# Designing a minibinder for a sea cucumber ferroxidase

Our target was the ferroxidase of Stichopus japonicus.

Target sequence: MSRCPLYLSNHHQHISNHAASFKRKNQNEIHSVAKHVSFQLIRSPISRHFATDDEGELGHVQYERLVSDALENLTDYFESFDELENCPEDYDVQYADGVLTVSLGSQHGTYVINKQTPNKQIWLSSPASGPKRYDFQEGRWVYSHDGQALHDLLSEEISAIFQQTLDFTELEKESR

Starting binder sequence: MLKNLTPEQREKMIKGYIEMIADDVENFKQQLEEIKKKYKEKGDKEKEKEEIEKLEKTFERMMKAEFEIIKQLLQ

In silico complex, binder last:
Amino acid sequence: MSRCPLYLSNHHQHISNHAASFKRKNQNEIHSVAKHVSFQLIRSPISRHFATDDEGELGHVQYERLVSDALENLTDYFESFDELENCPEDYDVQYADGVLTVSLGSQHGTYVINKQTPNKQIWLSSPASGPKRYDFQEGRWVYSHDGQALHDLLSEEISAIFQQTLDFTELEKESR
Amino acid sequence: MLKNLTPEQREKMIKGYIEMIADDVENFKQQLEEIKKKYKEKGDKEKEKEEIEKLEKTFERMMKAEFEIIKQLLQ
């Protein structure tokens, strides 16, 4: 039986930390004083300052949040497959240190999905379609060579292995 | 799916994974140097060690998985 102790013990707080990553922000729809407190002014500068830290592209903090959310959501979804009727007998899902490994037995091989911080990418090793590298573009992790998103490719390839529709694109809504 | 590849597809895939492994090594070296530089000045040696160990675990996990894929492609 596949195990997922990390969501029960230690790392579920990463998603909580997003909520604490400063708020879409905050704190103080404090109703009664908005007219004399420059509440809107304070909110505006703070929001703008966080959003435009030092570039117009993906910043390190944003990348780490986005990639962690993506890999954790992918892990949760993959872990739910071990009860499916067509699940390979040696099915195993492991996620640690930014590397998600999904073992699908000797017939289908092993998928590896990992972060690559220097490139601000997600890298995929697919036994079906080979290595691919994804950039975050307009809310999706996209392979520049053919424009296909990671979640579209996984939906296609994993559904074929399990012989049923498995829709990974729903996970992208959770990250947006 | 690995078993249904043409010889040409198999060779191309093996080359791709070898290139990915080479890039993993270069990224590991770059990140290791960045950690050492980050903690070089009166830095926290214990924190530096923790970050290096985490980086090593990530690297080992990726290498193990990539070599397993190559092994399957080679038979």
């Amino acid at each position: 039986m596949s195990r997922c102790p990390l969501y029960l013990s230690n790392h579920h707080q990463h998603i909580s930390n997003h909520a604490a990553s400063f708020k879409r922000k905050n704190q103080n729809e404090i109703h009664s004083v908005a007219k004399h407190v420059s509440f809107q002014l304070i909110r505006s500068p703070i929001s703008r300052h966080f959003a435009t830290d030092d570039e117009g592209e993906l910043g390190h903090v944003q990348y780490e949040r986005l990639v962690s959310d993506a890999l954790e959501n992918l892990t949760d979804y993959f872990e739910s497959f071990d009860e499916l009727e067509n699940c390979p007998e040696d099915y195993d899902v492991q996620y640690a240190d930014g590397v998600l490994t999904v073992s699908l037995g000797s017939q289908h091989g092993t998928y590896v999905i990992n972060k690559q911080t220097p490139n601000k990418q997600i890298w995929l090793s697919s036994p079906a379609s080979g290595p691919k590298r994804y950039d975050f573009q307009e809310g999706r992790w996209v392979y520049s060579h053919d424009g296909q998103a990671l979640h579209d490719l996984l939906s296609e390839e994993i559904s074929a292995i399990f012989q049923q529709t498995l829709d990974f694109t729903e996970l992208e809504k959770e990250s947006r | 799916m690995l078993k249904n590849l043409t010889p040409e597809q198999r060779e191309k895939m093996i080359k791709g994974y070898i290139e990915m492994i080479a890039d993993d090594v270069e990224n590991f070296k770059q990140q290791l140097e960045e950690i050492k530089k980050k903690y070089k000045e009166k830095g926290d040696k214990e924190k530096e060690k923790e970050e290096i160990e985490k980086l090593e675990k990530t690297f080992e996990r990726m290498m193990k998985a990539e070599f397993e894929i190559i092994k399957q492609l080679l038979q």

Every structure and binding effect described here was predicted by computation, and none was measured in a laboratory.

## Design 1

We began with three binder mutations: L to A at position 2, G to A at position 16, and N to D at position 27. L2 had rested on the target's P127, and G16 had grazed its P131. N27 had hydrogen-bonded to target Q116 and N119 while leaning on P118.

On this prediction, the trio would make binding far weaker, so the starting sequence remained our working design. No reliable pose emerged. Aspartate lacks asparagine's side-chain hydrogen-bond donor, which may have mattered, but we could not separate the three effects.

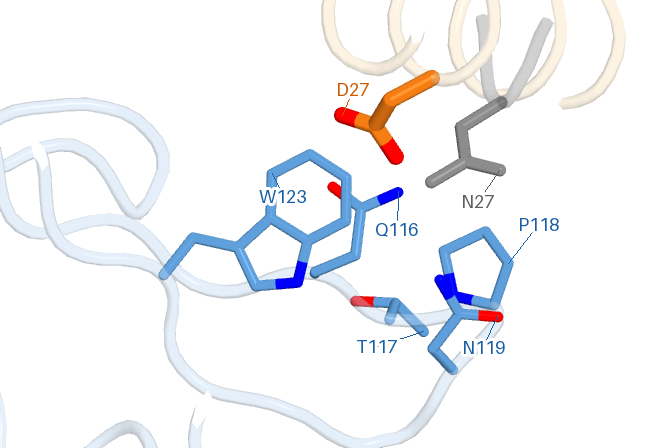
N to D at binder position 27, with the old side chain gray, the new one orange, and target Q116, T117, P118, N119 and W123 blue. The close-ups each come from a single predicted structure, whose polar contacts are dashed; the description keeps to bonds found in a majority of the models.

## Design 2

Next came T to A at position 58, in the binder's second helix, where threonine had hydrogen-bonded to the backbone of target D97.

The variant's predicted affinity sank below that of the working design. The binder sat differently, with A58 against target F50. Removing the hydroxyl may have released a tether that helped hold the starting pose.

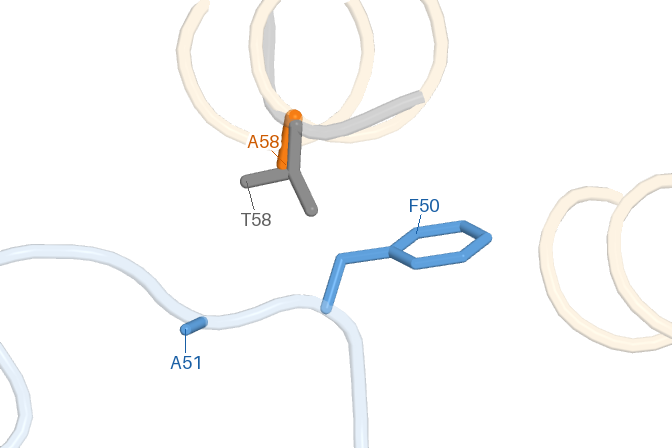
T to A at position 58 near target F50 and A51, with the old binder laid onto the new pose.

## Design 3

Here we had a single mutation in the first helix, N to E at position 27. The asparagine, you will recall, had contacted target Q116, P118 and N119.

With glutamate in place, the modelled binder held the target far more loosely. It took up another pose, with E27 against target H49 and F50. A longer, negatively charged side chain apparently suited the original site less well than a compact, neutral amide.

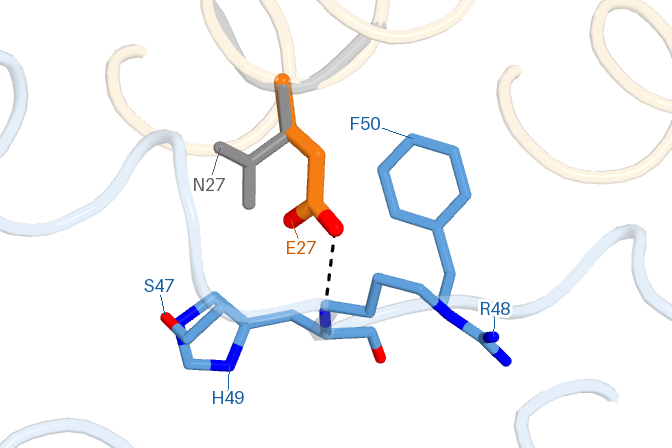
N to E at position 27 near target H49 and F50, with the old binder overlaid on the new pose.

## Design 4

This design combined D to N at position 23, K to Y at position 57, and R to K at position 61. Binder D23 had touched target W123 and formed a salt bridge with R133. Binder K57 had brushed target D97, while R61 had paired with that aspartate and lain across target A96 and V99.

The computation suggested that these mutations could render the binder far less potent at binding than the working design. It gave no dependable pose. Both salt bridges had been altered, but that did not establish that either was needed.

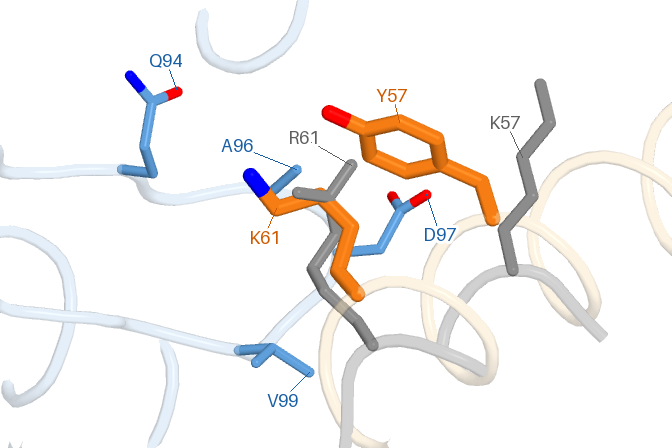
R to K at position 61 and K to Y at position 57, with target Q94, A96, D97 and V99.

## Design 5

Then we had N to H at position 27, K to Y at position 57, and Q to I at position 72. Binder N27 had bonded to target Q116 and N119, whereas K57 and Q72 had only skimmed the target's D97 and G109, respectively.

Following these mutations, the target was expected to be bound far worse than by the working design. The binder could not be placed with confidence. A poor fit for histidine's ring would agree with the earlier changes at position 27, although its companions may have contributed.

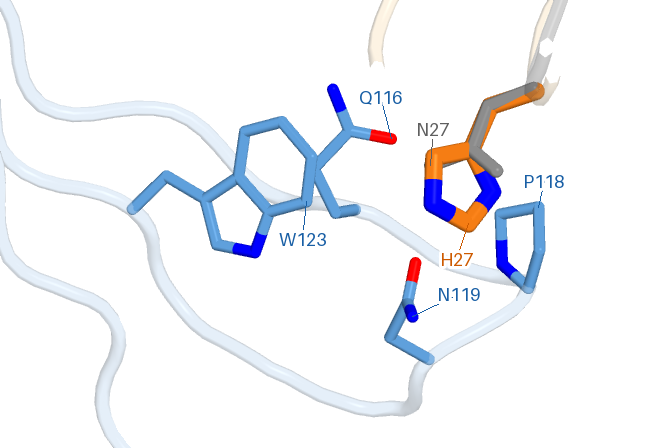
N to H at position 27 beside target Q116, P118, N119 and W123, with the variant laid onto the earlier design's pose.

## Design 6

Our next mutation was D to P at position 24. This first-helix aspartate had hydrogen-bonded to target Q116 and rested against W123.

On this prediction, proline would make binding weaker. It still touched W123 but lost the bond to Q116, while binder E66 gained one to target S125. Proline has no polar side-chain group and tends to strain a helix, and either property could have been responsible.

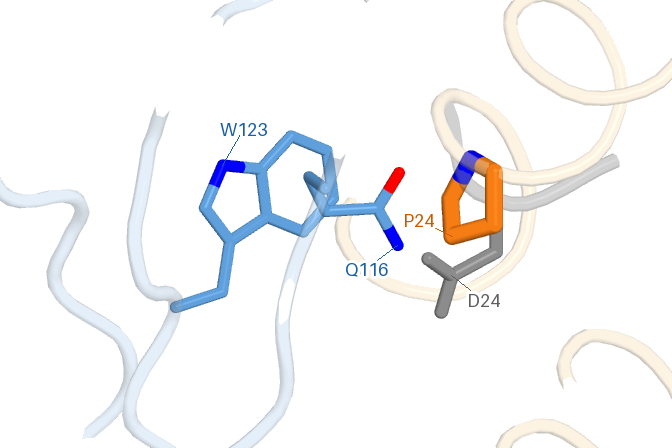
D to P at position 24, with target Q116 and W123.

## Design 7

Further along that helix came Q to N at position 31, where glutamine had leaned on target P118.

This variant's computed affinity fell below the working design's. Binder N31 still reached P118, and Y17 gained a hydrogen bond to target S125. However, the second helix lost its hydrogen bond and salt bridge to target D97, along with the contact between binder A65 and target V112. Shortening one side chain by a single carbon may have changed how both helices sat.

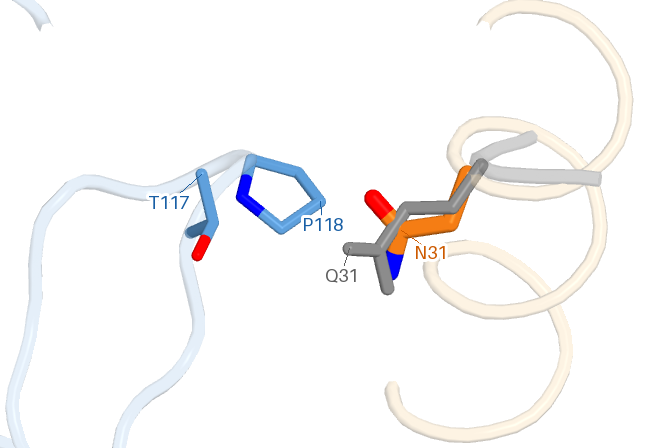
Q to N at position 31, with target T117 and P118.

## Design 8

Three mutations arrived together: L to M at position 2, Y to A at position 17, and A to S at position 65. Binder L2 had touched target P127, and A65 the target's V112. Binder Y17 had covered target S125, G130 and P131 and hydrogen-bonded to the backbone of S126.

Once these changes were made, the binder was predicted to grip far more loosely, and it found no convincing pose. Losing tyrosine's broad ring and hydroxyl seemed the likeliest cause, though this design did not isolate it.

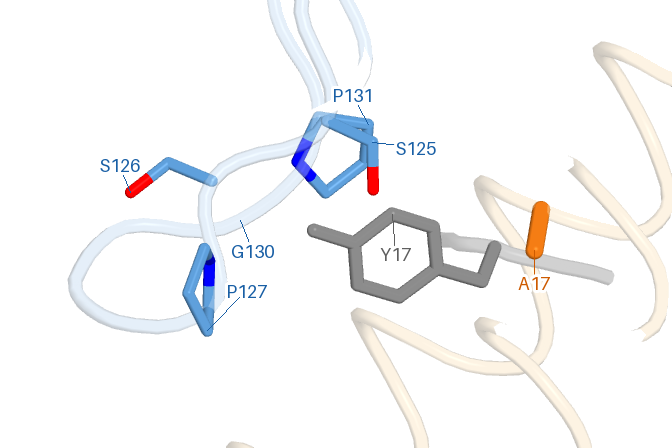
Y to A at position 17, with target S125, S126, P127, G130 and P131.

## Design 9

Back on the second helix, we had M to K at position 62. The methionine had nestled against target V99 and N114.

In the model, lysine rendered the binder less potent at binding, so we still kept the starting sequence. K62 reached the same neighbours, but the pose shifted, breaking the bond from binder T58 to target D97 and parting binder A65 from target V112. A charge was probably unwelcome beside these nonpolar valines.

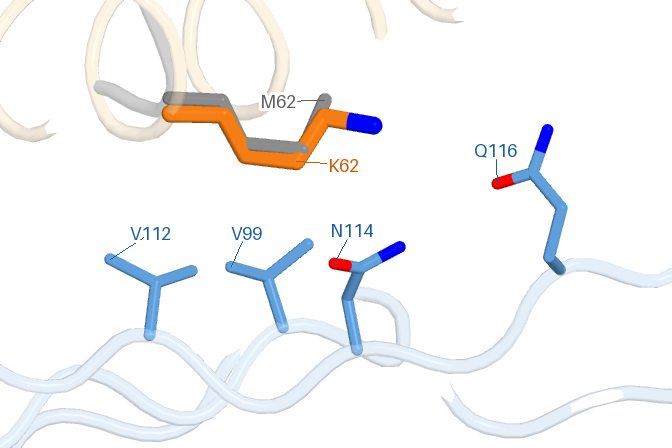
M to K at position 62 among target V99, V112, N114 and Q116, with the old binder laid onto the new pose.

## Design 10

Next came D to G at position 23. This was the aspartate that had rested on target W123 and formed a salt bridge with R133.

Following this mutation, the target was predicted to be bound far better, and the variant became our working design. Glycine only grazed target Q116 and W123, but the pose shifted. Binder Y17 gained a hydrogen bond to target S125, N27 gained one to the backbone of target K115, and L55 met target D97. In exchange, the binder lost N27's bond to target N119, Q31's contact with target P118, and T58's bond to the backbone of target D97.

Why might giving up a salt bridge help? Exposed ion pairs often contribute little, and removing the side chain may have let the helix settle more comfortably over the bulky tryptophan.

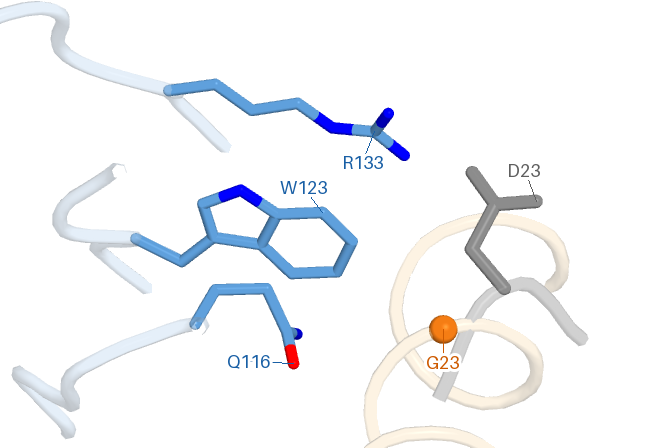
D to G at position 23, with target Q116, W123 and R133.

## Design 11

With G23 carried forward, we had L to F at position 2. In the working design, this loop leucine had touched target P127 and S129.

On this prediction, phenylalanine would make binding far weaker. The binder adopted a different pose, with F2 against target V112 and S125. Perhaps the larger, rigid ring fitted poorly in leucine's place and favored another patch.

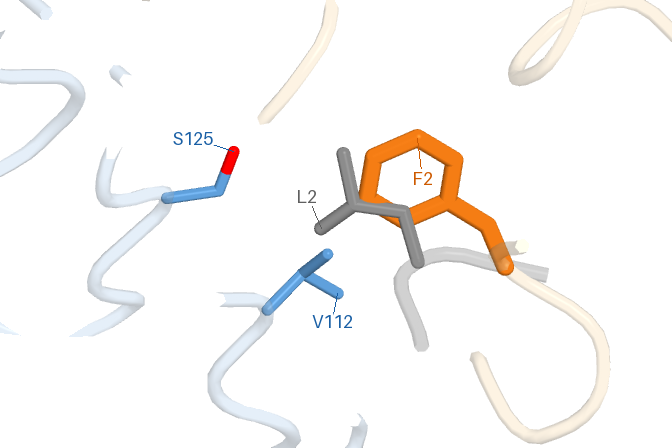
L to F at position 2 near target V112 and S125, with the old binder overlaid on the new pose.

## Design 12

This design joined M to A at position 20, Q to V at position 30, and L to I at position 55. Binder M20 had spanned target W123, L124, S125 and P131. Q30 had just reached the target's P118, and L55 had rested on its D97.

The variant's expected affinity dropped far below the working design's. Binder V30 and I55 packed against those same partners, but A20 retained only W123. Target S125 lost its hydrogen bond with binder Y17 and gained one with E66. Lost methionine packing was a plausible explanation, though it was not tested alone.

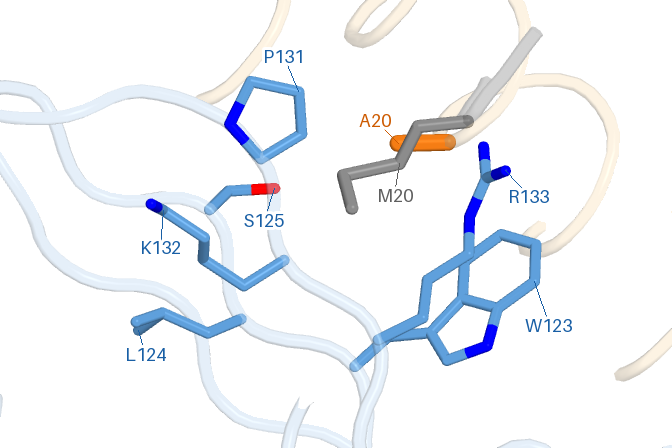
M to A at position 20, with target W123, L124, S125 and P131.

## Design 13

Then came M to W at position 13, E to G at position 60, and M to F at position 63. Binder M13 had lain against target G130 and P131, while the other two had made no lasting target contact.

Once these mutations were in place, the modelled binder held the target more tightly, and all three entered the working design. W13 lay on target S129 and G130, while G60 and F63 still lacked steady contacts. A flat indole may suit a surface of such small residues, but indirect effects from the other two mutations remained possible.

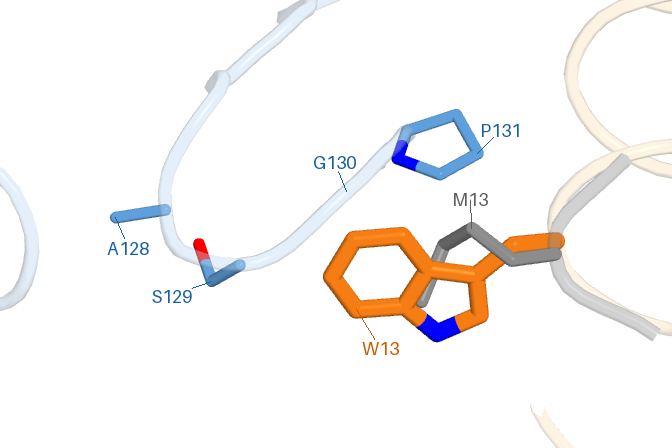
M to W at position 13, with target A128, S129, G130 and P131.

## Design 14

We moved to V to I at position 25, a first-helix site with no consistent target contact.

By computation, this left the binder about as potent at binding as the working design, which we kept. Isoleucine did not engage the target either, so its extra carbon presumably mattered little.

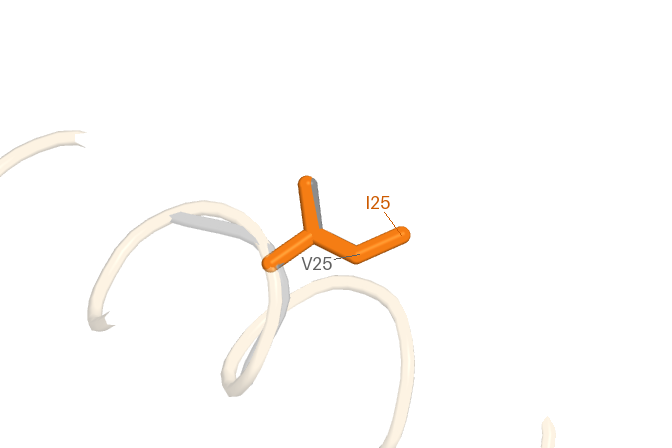
V to I at position 25, with no target residue near enough to draw.

## Design 15

Here the mutations were W to M at position 13, K to L at position 42, and F to H at position 59. Binder W13 had covered target S129 and G130, F59 had touched target V99, and K42, in a loop, had no regular target partner.

Following these changes, the target was predicted to be bound worse than by the working design. M13 returned to target G130 and P131, and H59 made no steady contact. The binder's first two residues gained contacts with target H108 and A128, but its Y17, T58 and M62 lost theirs with target S126, D97 and N114, respectively. Losing either the indole or the nonpolar phenyl ring could have contributed.

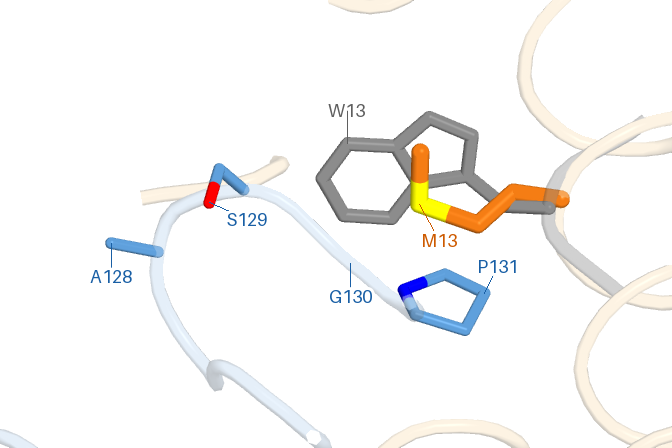
W to M at position 13, with target A128, S129, G130 and P131.

## Design 16

This design brought M to F at position 1, Y to S at position 17, and M to S at position 20. Binder M1 had touched target A128. Y17 had bonded to target S125 and S126 while covering G130 and P131, and M20 had lain across target W123, S125 and P131.

On this prediction, the set would make binding weaker, and it was not kept. F1 stayed on target A128, but S17 scarcely reached target P131. S20 touched target W123 and hydrogen-bonded to R133, and binder I69 met target S125. These gains probably could not replace the packing of two large side chains.

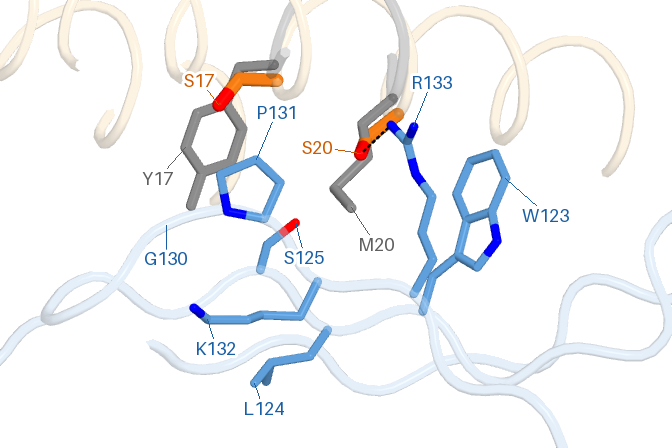
M to S at position 20 and Y to S at position 17, with target W123, S125, G130, P131 and R133.

## What the predictions favored

The best overall was design 13, predicted to bind far better than the start, with a confidently modelled interface. It carried D to G at position 23, M to W at position 13, E to G at position 60, and M to F at position 63.

Final binder sequence: MLKNLTPEQREKWIKGYIEMIAGDVENFKQQLEEIKKKYKEKGDKEKEKEEIEKLEKTFGRMFKAEFEIIKQLLQ

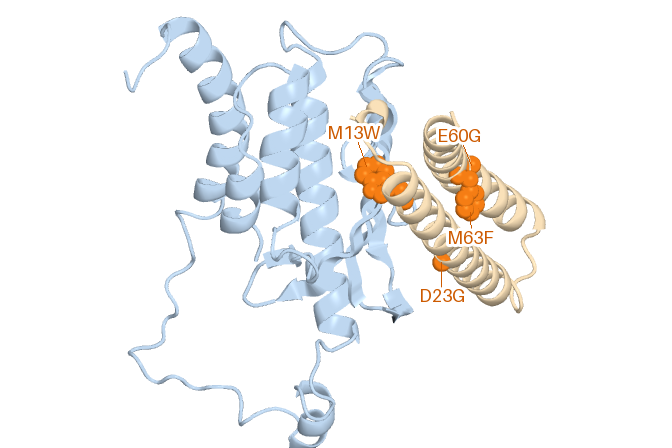
The final complex, with the target pale blue, the binder pale orange, and side chains that differ from the start as orange spheres.

So what did this target want? On the binder's first helix, the predictions favored large side chains over the target stretch from W123 to P131: tryptophan at 13, tyrosine at 17 and methionine at 20, though each was changed only alongside other mutations. Single mutations gave clearer support to glycine at 23, aspartate at 24 for bonding to target Q116, asparagine at 27 for the backbone of target K115, and glutamine over asparagine at 31.

On the second helix, they favored threonine's hydroxyl at 58 near target D97, and nonpolar packing on target V99 from methionine at 62 and, less certainly, phenylalanine at 59. They argued against a negative charge at 27, a positive charge at 62, proline at 24, a bulky ring at 2, and small residues at 17 and 20.